Design review of a nanobody against a CoA-binding domain-containing protein

The starting design was a 118-residue nanobody (VHH) that sat on a loop-rich surface of its target, a CoA-binding domain-containing protein. Nothing was measured in an assay; all structures and effects on binding were computed predictions.

Target sequence: MRSAQQLLADANVIAVVGASREPYKPSHTVPLQMLRHGWRIIPVNPFVDEIFGVPTVPTLADLTEPVDLVTIFRPSRDAVEIVRQAAAIKAPAVWLQSGIASTEAKRIAEEAGMDYVQDRCMAVERAVAQLTKLP

Starting design: EVQLVESGGGLVQPGGSLTLSCAASGFTFSGAILAWYRQAPGKKRELVAGVLKSGSTDYMDSVKGRFTISRDNAKNSVYLQMNSLRAEDTAVYYCAAIEYGGGPKKYWGQGTLVTVSS

Predicted complex (target, then binder):
Amino acid sequence: MRSAQQLLADANVIAVVGASREPYKPSHTVPLQMLRHGWRIIPVNPFVDEIFGVPTVPTLADLTEPVDLVTIFRPSRDAVEIVRQAAAIKAPAVWLQSGIASTEAKRIAEEAGMDYVQDRCMAVERAVAQLTKLP
Amino acid sequence: EVQLVESGGGLVQPGGSLTLSCAASGFTFSGAILAWYRQAPGKKRELVAGVLKSGSTDYMDSVKGRFTISRDNAKNSVYLQMNSLRAEDTAVYYCAAIEYGGGPKKYWGQGTLVTVSS
Repeated sequence: MRSAQQLLADANVIAVVGASREPYKPSHTVPLQMLRHGWRIIPVNPFVDEIFGVPTVPTLADLTEPVDLVTIFRPSRDAVEIVRQAAAIKAPAVWLQSGIASTEAKRIAEEAGMDYVQDRCMAVERAVAQLTKLP
Repeated sequence: EVQLVESGGGLVQPGGSLTLSCAASGFTFSGAILAWYRQAPGKKRELVAGVLKSGSTDYMDSVKGRFTISRDNAKNSVYLQMNSLRAEDTAVYYCAAIEYGGGPKKYWGQGTLVTVSS
């Protein structure tokens, strides 16, 4: 099981489930920070076509490339289904953002062999570890 | 043939209420994501509210606490209850359905006009 900071250091392509166009929400500002530090960000949002200049996909099943990490900004009640979708696409890791936790989602992720992080802000972990994907 | 038919639009005073309805046919309603969008004159179409298959909802910030989206899978219908209406809510409102897992496939209704004016 990789740590949160090891996951970020290893990951290049991150799918963001529940990404938002609303510029002050963490579901916007956190992925934007990761994008600005050189990660490739794929926003997953069925309601909008584009977020921070990047085209969305409606669901994880609609991804056309493998991803290294699936991060989740949906409420905890949605986490189990999203982790099942992440397992179905063979994502190697899932990360539930701040305030999002589920014992059942953790169990499903671990049974599928996925690394699992919950209740942590990805932008904070990047900053603390001083990680970047920029040259 | 997929059909989404909106109704319930009209003229209403500021502070008033309307309920928009959207009747759907031609696809598996219970397996779809449903949403209301709006477009004011000279502006881009924007999400107002969405509801997932699970019942989880999402709202644009300016309508939170005033608008409620709901779905009735037995009636193949989605609703938008609009309370405390403001002049800025004036727009054509569109019902939309998004199918899961088949690539981006979005269906639109023809729209219903809501005018908030004295």

Residues are numbered sequentially along each chain, not by an antibody scheme, and all mutations were in the binder.

Binder residues Ile33 and Ala35 (CDR1), Tyr37 and Leu47 (framework) and Leu52 (CDR2) gathered around target Phe47, with Tyr37 also hydrogen-bonding to its backbone. In CDR2, Ser54 and Ser56 hydrogen-bonded to target Asp78. In CDR3, Tyr100 rested on target Thr59, the Gly103 backbone hydrogen-bonded to target Asp62, and Lys106 formed a salt bridge with target Asp49. Framework Asp61 and Lys64 lay near like charges, target Glu22 and Lys25 respectively.

Round 1. V51F enlarged a CDR2 valine that only grazed target Phe47. The mutation was expected to leave binding about as it was, and the starting design remained the parent. Binder Asp61 gained contact with target Glu22, but the phenylalanine itself hardly met Phe47, probably because this side chain points away from the interface.

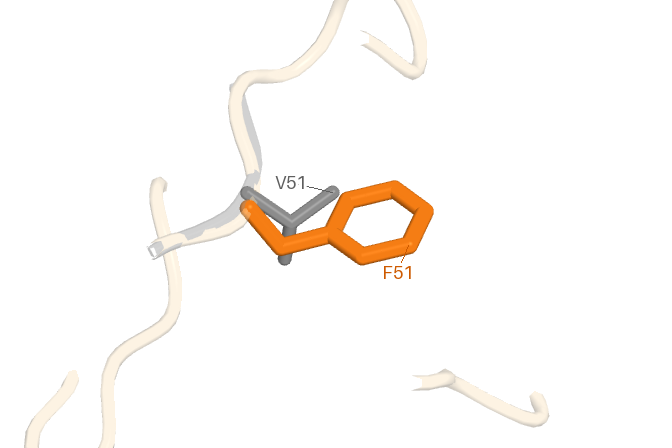
V51F is shown with the old side chain gray and the new one orange; target residues, blue in close-ups, are too distant to appear here. Each close-up shows one of several predicted models, with close polar atoms joined by dashes; a bond that most other predictions lack is treated as absent in the text.

Round 2. S56N put an amide in place of the CDR2 hydroxyl that hydrogen-bonded to target Asp78. Introduced into the binder, it gave a predicted affinity that was severely compromised, and it was dropped. The complex could not be modeled reliably, but the bond to Asp78 may depend on serine's short reach.

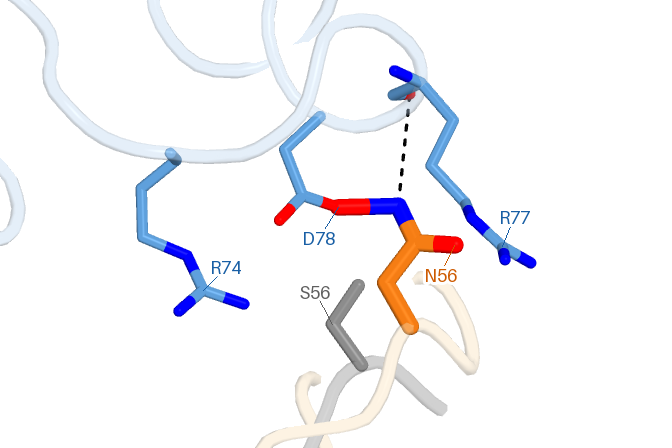
S56N is shown with target Arg74, Arg77 and Asp78.

Round 3. G50R added a long, charged side chain at a CDR2 glycine in faint contact with target Phe47. Modeling suggested that, versus the parent, it greatly loosened binding, so the parent stood. No dependable placement emerged; arginine plausibly crowded the space that Phe47 occupied.

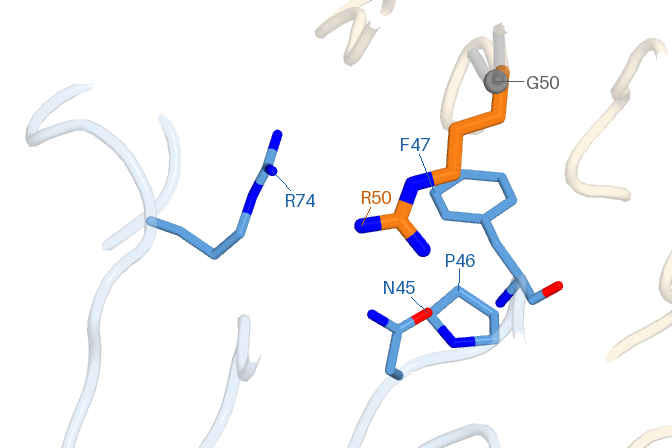
G50R is laid onto the parent's pose, with target Asn45, Pro46, Phe47 and Arg74.

Round 4. L52D exchanged the CDR2 leucine lying against target Phe47 for a small acid. It was expected to weaken binding sharply and was not kept. The binder's position became uncertain. A carboxylate would likely give up nonpolar contact with the ring and might also repel target Asp78.

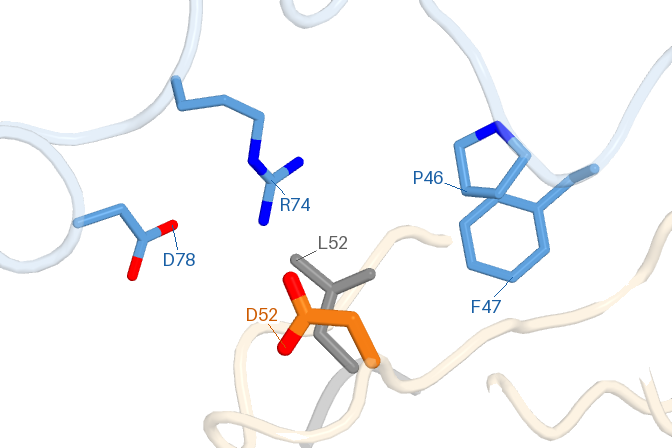
L52D is shown with target Pro46, Phe47, Arg74 and Asp78.

Round 5. S56M replaced the CDR2 serine bonded to target Asp78 with a longer, nonpolar residue. The resulting predicted affinity was compromised, and the parent was retained. There was no trustworthy structure to inspect, but together with asparagine, methionine suggested that this position suits a small hydroxyl.

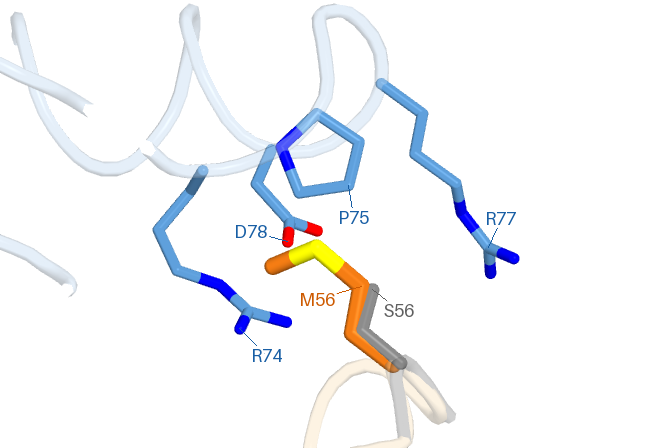
S56M is laid onto the parent's pose, with target Arg74, Pro75, Arg77 and Asp78.

Round 6. K106V removed the CDR3 lysine that paired with target Asp49. Modeling suggested much looser binding than the parent's, and the mutation was set aside. The new contacts could not be established. Short, branched and neutral, valine presumably lacked the reach or charge that lysine supplied.

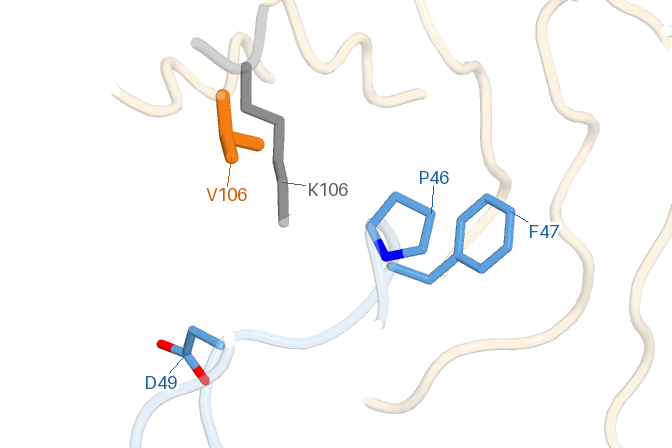
K106V is shown with target Pro46, Phe47 and Asp49.

Round 7. D58E lengthened a CDR2 acid that just brushed target Lys25, Phe47 and Arg74. It was expected to leave binding essentially unchanged and was not carried forward. Glutamate leaned on Phe47 and formed a salt bridge with Arg74, while binder Asp61 met target Glu22. The cost of ordering and desolvating a longer charged side chain may have offset these contacts.

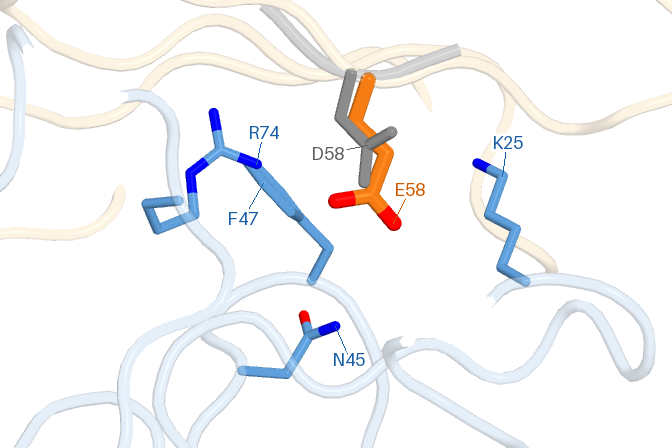
D58E is shown with target Lys25, Asn45, Phe47 and Arg74.

Round 8. S54E placed an acid at the other CDR2 serine hydrogen-bonded to target Asp78. In the binder, it gave a computed affinity that was heavily compromised, and the serine stayed. No convincing binding geometry was found. The likely cause was the trade of a hydrogen-bond donor for a negative charge facing another carboxylate.

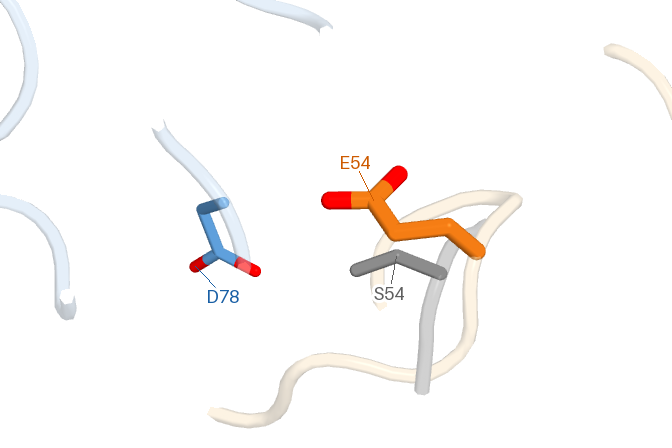
S54E is shown with target Asp78.

Round 9. K106E reversed the charge of the CDR3 lysine bridged to target Asp49. Relative to the parent, modeling pointed to far looser binding, and the mutation was discarded. The arrangement of the complex was unresolved. Repulsion from Asp49 may have contributed, although the valine result suggested that losing lysine was enough.

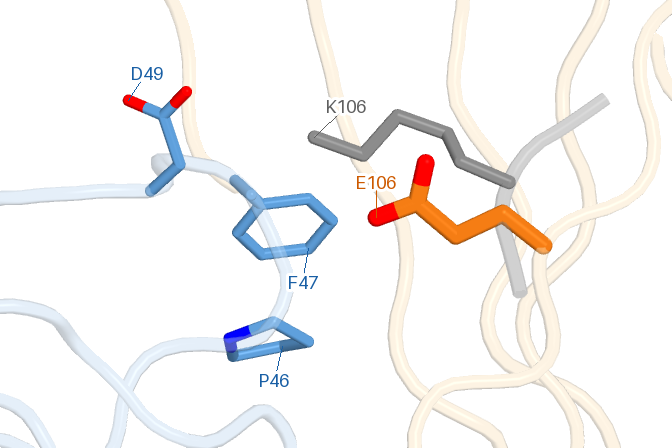
K106E is shown with target Pro46, Phe47 and Asp49.

Round 10. G101R changed a CDR3 glycine that skimmed target Thr59, Ala61 and Asp62. It was expected to weaken binding, so the parent stood. The variant could not be placed with confidence. Despite the nearby acid, the loop may have needed glycine's flexibility or small size more than a positive charge.

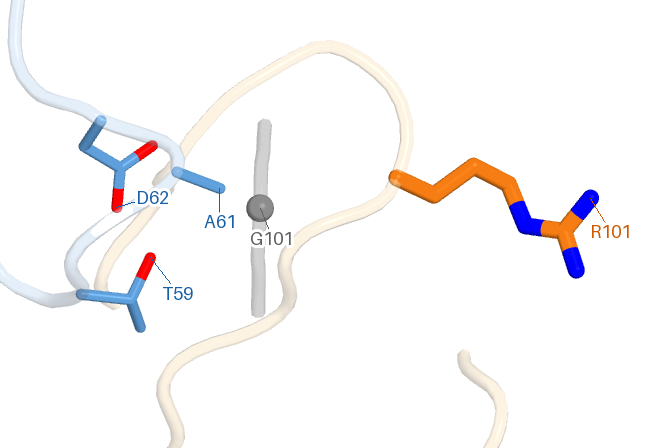
G101R is laid onto the parent's pose, with target Thr59, Ala61 and Asp62.

Round 11. I33Y substituted an aromatic ring for the CDR1 isoleucine nestled against target Pro46 and Phe47. Once introduced, it gave a reduced predicted affinity and was dropped. Its contacts remained uncertain, but tyrosine was perhaps too bulky for the space beside those two residues.

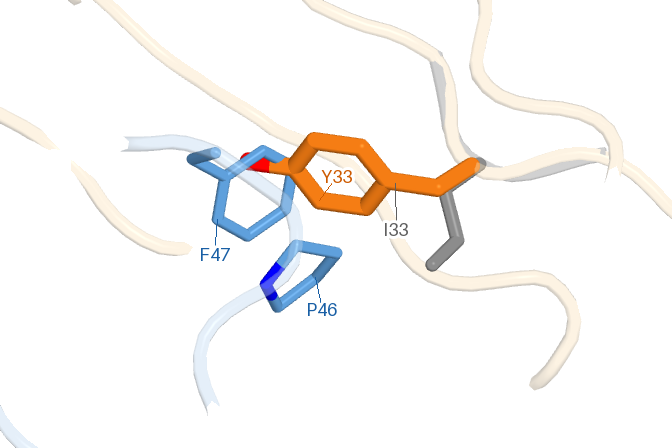
I33Y is laid onto the parent's pose, with target Pro46 and Phe47.

Round 12. V51K put a positive charge at the CDR2 valine on the fringe of target Phe47. The modeled complex suggested no real change in binding versus the parent, which was retained. Lysine scarcely reached Phe47 either. Tolerance of both a ring and a charge implied that this side chain had little role in recognition.

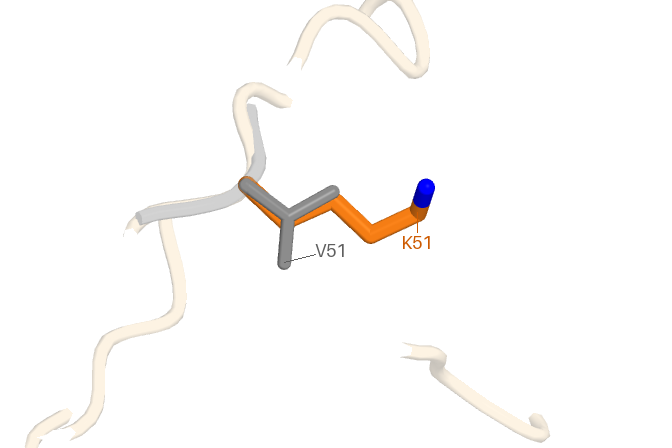
V51K is shown with no target residue near enough to draw.

Round 13. L52F introduced an aromatic ring at the CDR2 leucine that rested on target Phe47. It was expected to improve binding greatly, and the variant became the parent. Phe52 kept the Phe47 contact and also reached target Pro46 and Arg74. A broad nonpolar face can lie against proline, another ring and arginine's flat end, which probably explains the contrast with aspartate here.

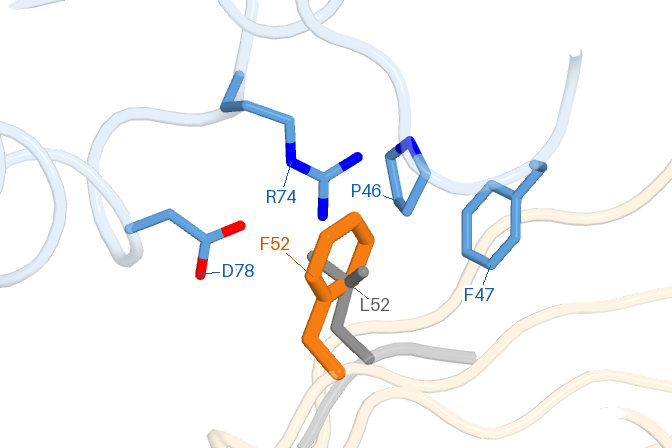
L52F is shown with target Pro46, Phe47, Arg74 and Asp78.

Round 14. K106F replaced the CDR3 lysine, which in the new parent lay against target Phe47. Added to L52F, it gave a predicted affinity that was severely compromised, and it was not kept. No reliable complex was obtained. Because this parent lacked the salt bridge to target Asp49, that bond alone could not explain all three losses here; lysine's flexible length or overall charge may have mattered.

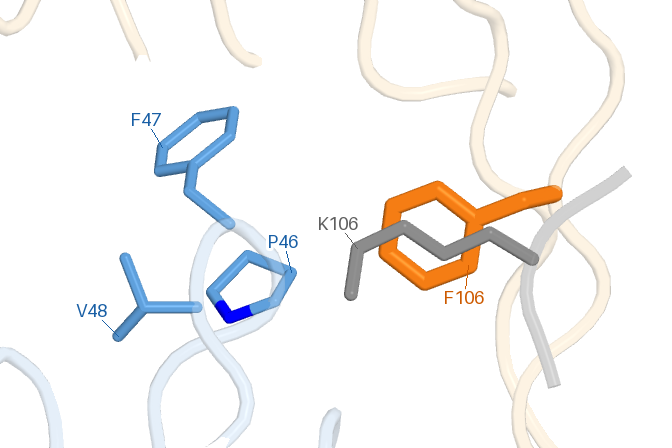
K106F is shown with target Pro46, Phe47 and Val48.

Round 15. L34K brought a charge to a CDR1 leucine in marginal contact with target Phe47. The modeled complex suggested looser binding than for the L52F parent, which stayed. Lysine was equally peripheral, although binder Asp58 gained a salt bridge, and binder Tyr59 a backbone hydrogen bond, to target Lys25. These contacts did not explain the loss. This position usually faces the nanobody core, where a charge could disturb the fold.

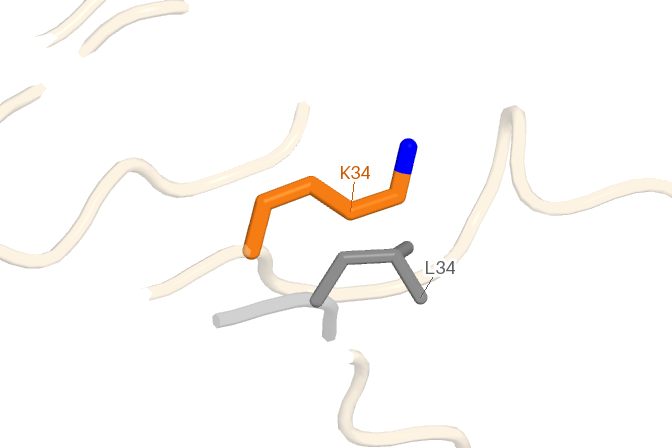
L34K is shown with no target residue near enough to draw.

Round 16. I33D put a small acid in place of the CDR1 isoleucine contacting target Pro46 and Phe47. It was expected to improve binding and was carried forward with L52F. Asp33 kept only the Phe47 contact, while binder Leu47 reached target Val48 and binder Asp58 and Tyr59 bonded to target Lys25. A smaller residue, unlike tyrosine, may have let the binder settle more favorably. The Lys25 bonds had also appeared with L34K, so they were unlikely to be the whole reason.

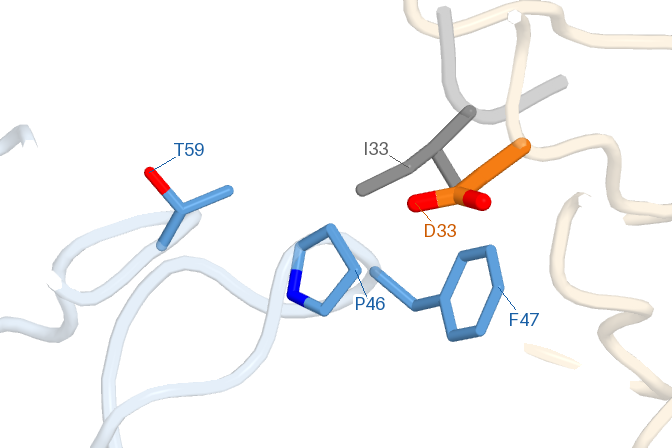
I33D is shown with target Pro46, Phe47 and Thr59.

The best design overall combined L52F and I33D. It was predicted to bind far better than the starting design, and its interface was modeled with confidence.

Final design: EVQLVESGGGLVQPGGSLTLSCAASGFTFSGADLAWYRQAPGKKRELVAGVFKSGSTDYMDSVKGRFTISRDNAKNSVYLQMNSLRAEDTAVYYCAAIEYGGGPKKYWGQGTLVTVSS

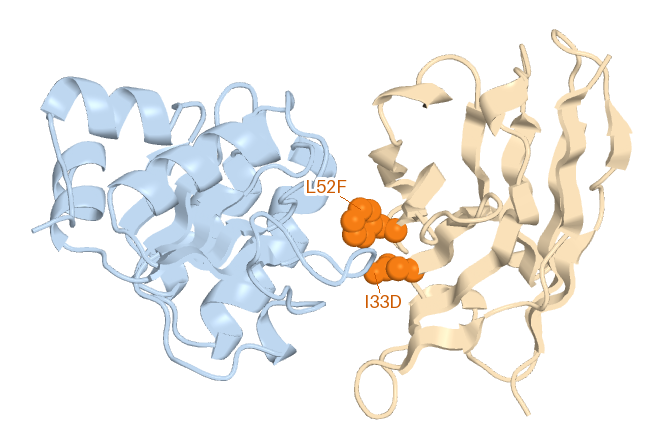
The final complex is shown with the target pale blue, the binder pale orange and the side chains changed by I33D and L52F as orange spheres.

The predictions favored a binder that enclosed target Phe47, using Asp33, Ala35, Tyr37, Leu47, Phe52 and Ile98. Around that ring they preferred an aromatic residue at binder position 52, a compact one at 33 and glycine at 50. They also favored small hydroxyls at binder positions 54 and 56 facing target Asp78, with Gly55 and Ser56 additionally bonding to target Arg77. At the edges, binder Asp58 and Tyr59 engaged target Lys25, binder Tyr100 covered target Thr59, and binder Pro104 met target Pro58 and Asp62.

The predictions further favored keeping binder Gly101 and Lys106, even though neither was among the final design's main contacts. They argued against acids at binder positions 52 and 54, added bulk at 33, 50 and 56, and lysine at 34. The changes tried at 51 and 58 brought no predicted benefit, even when they added contacts.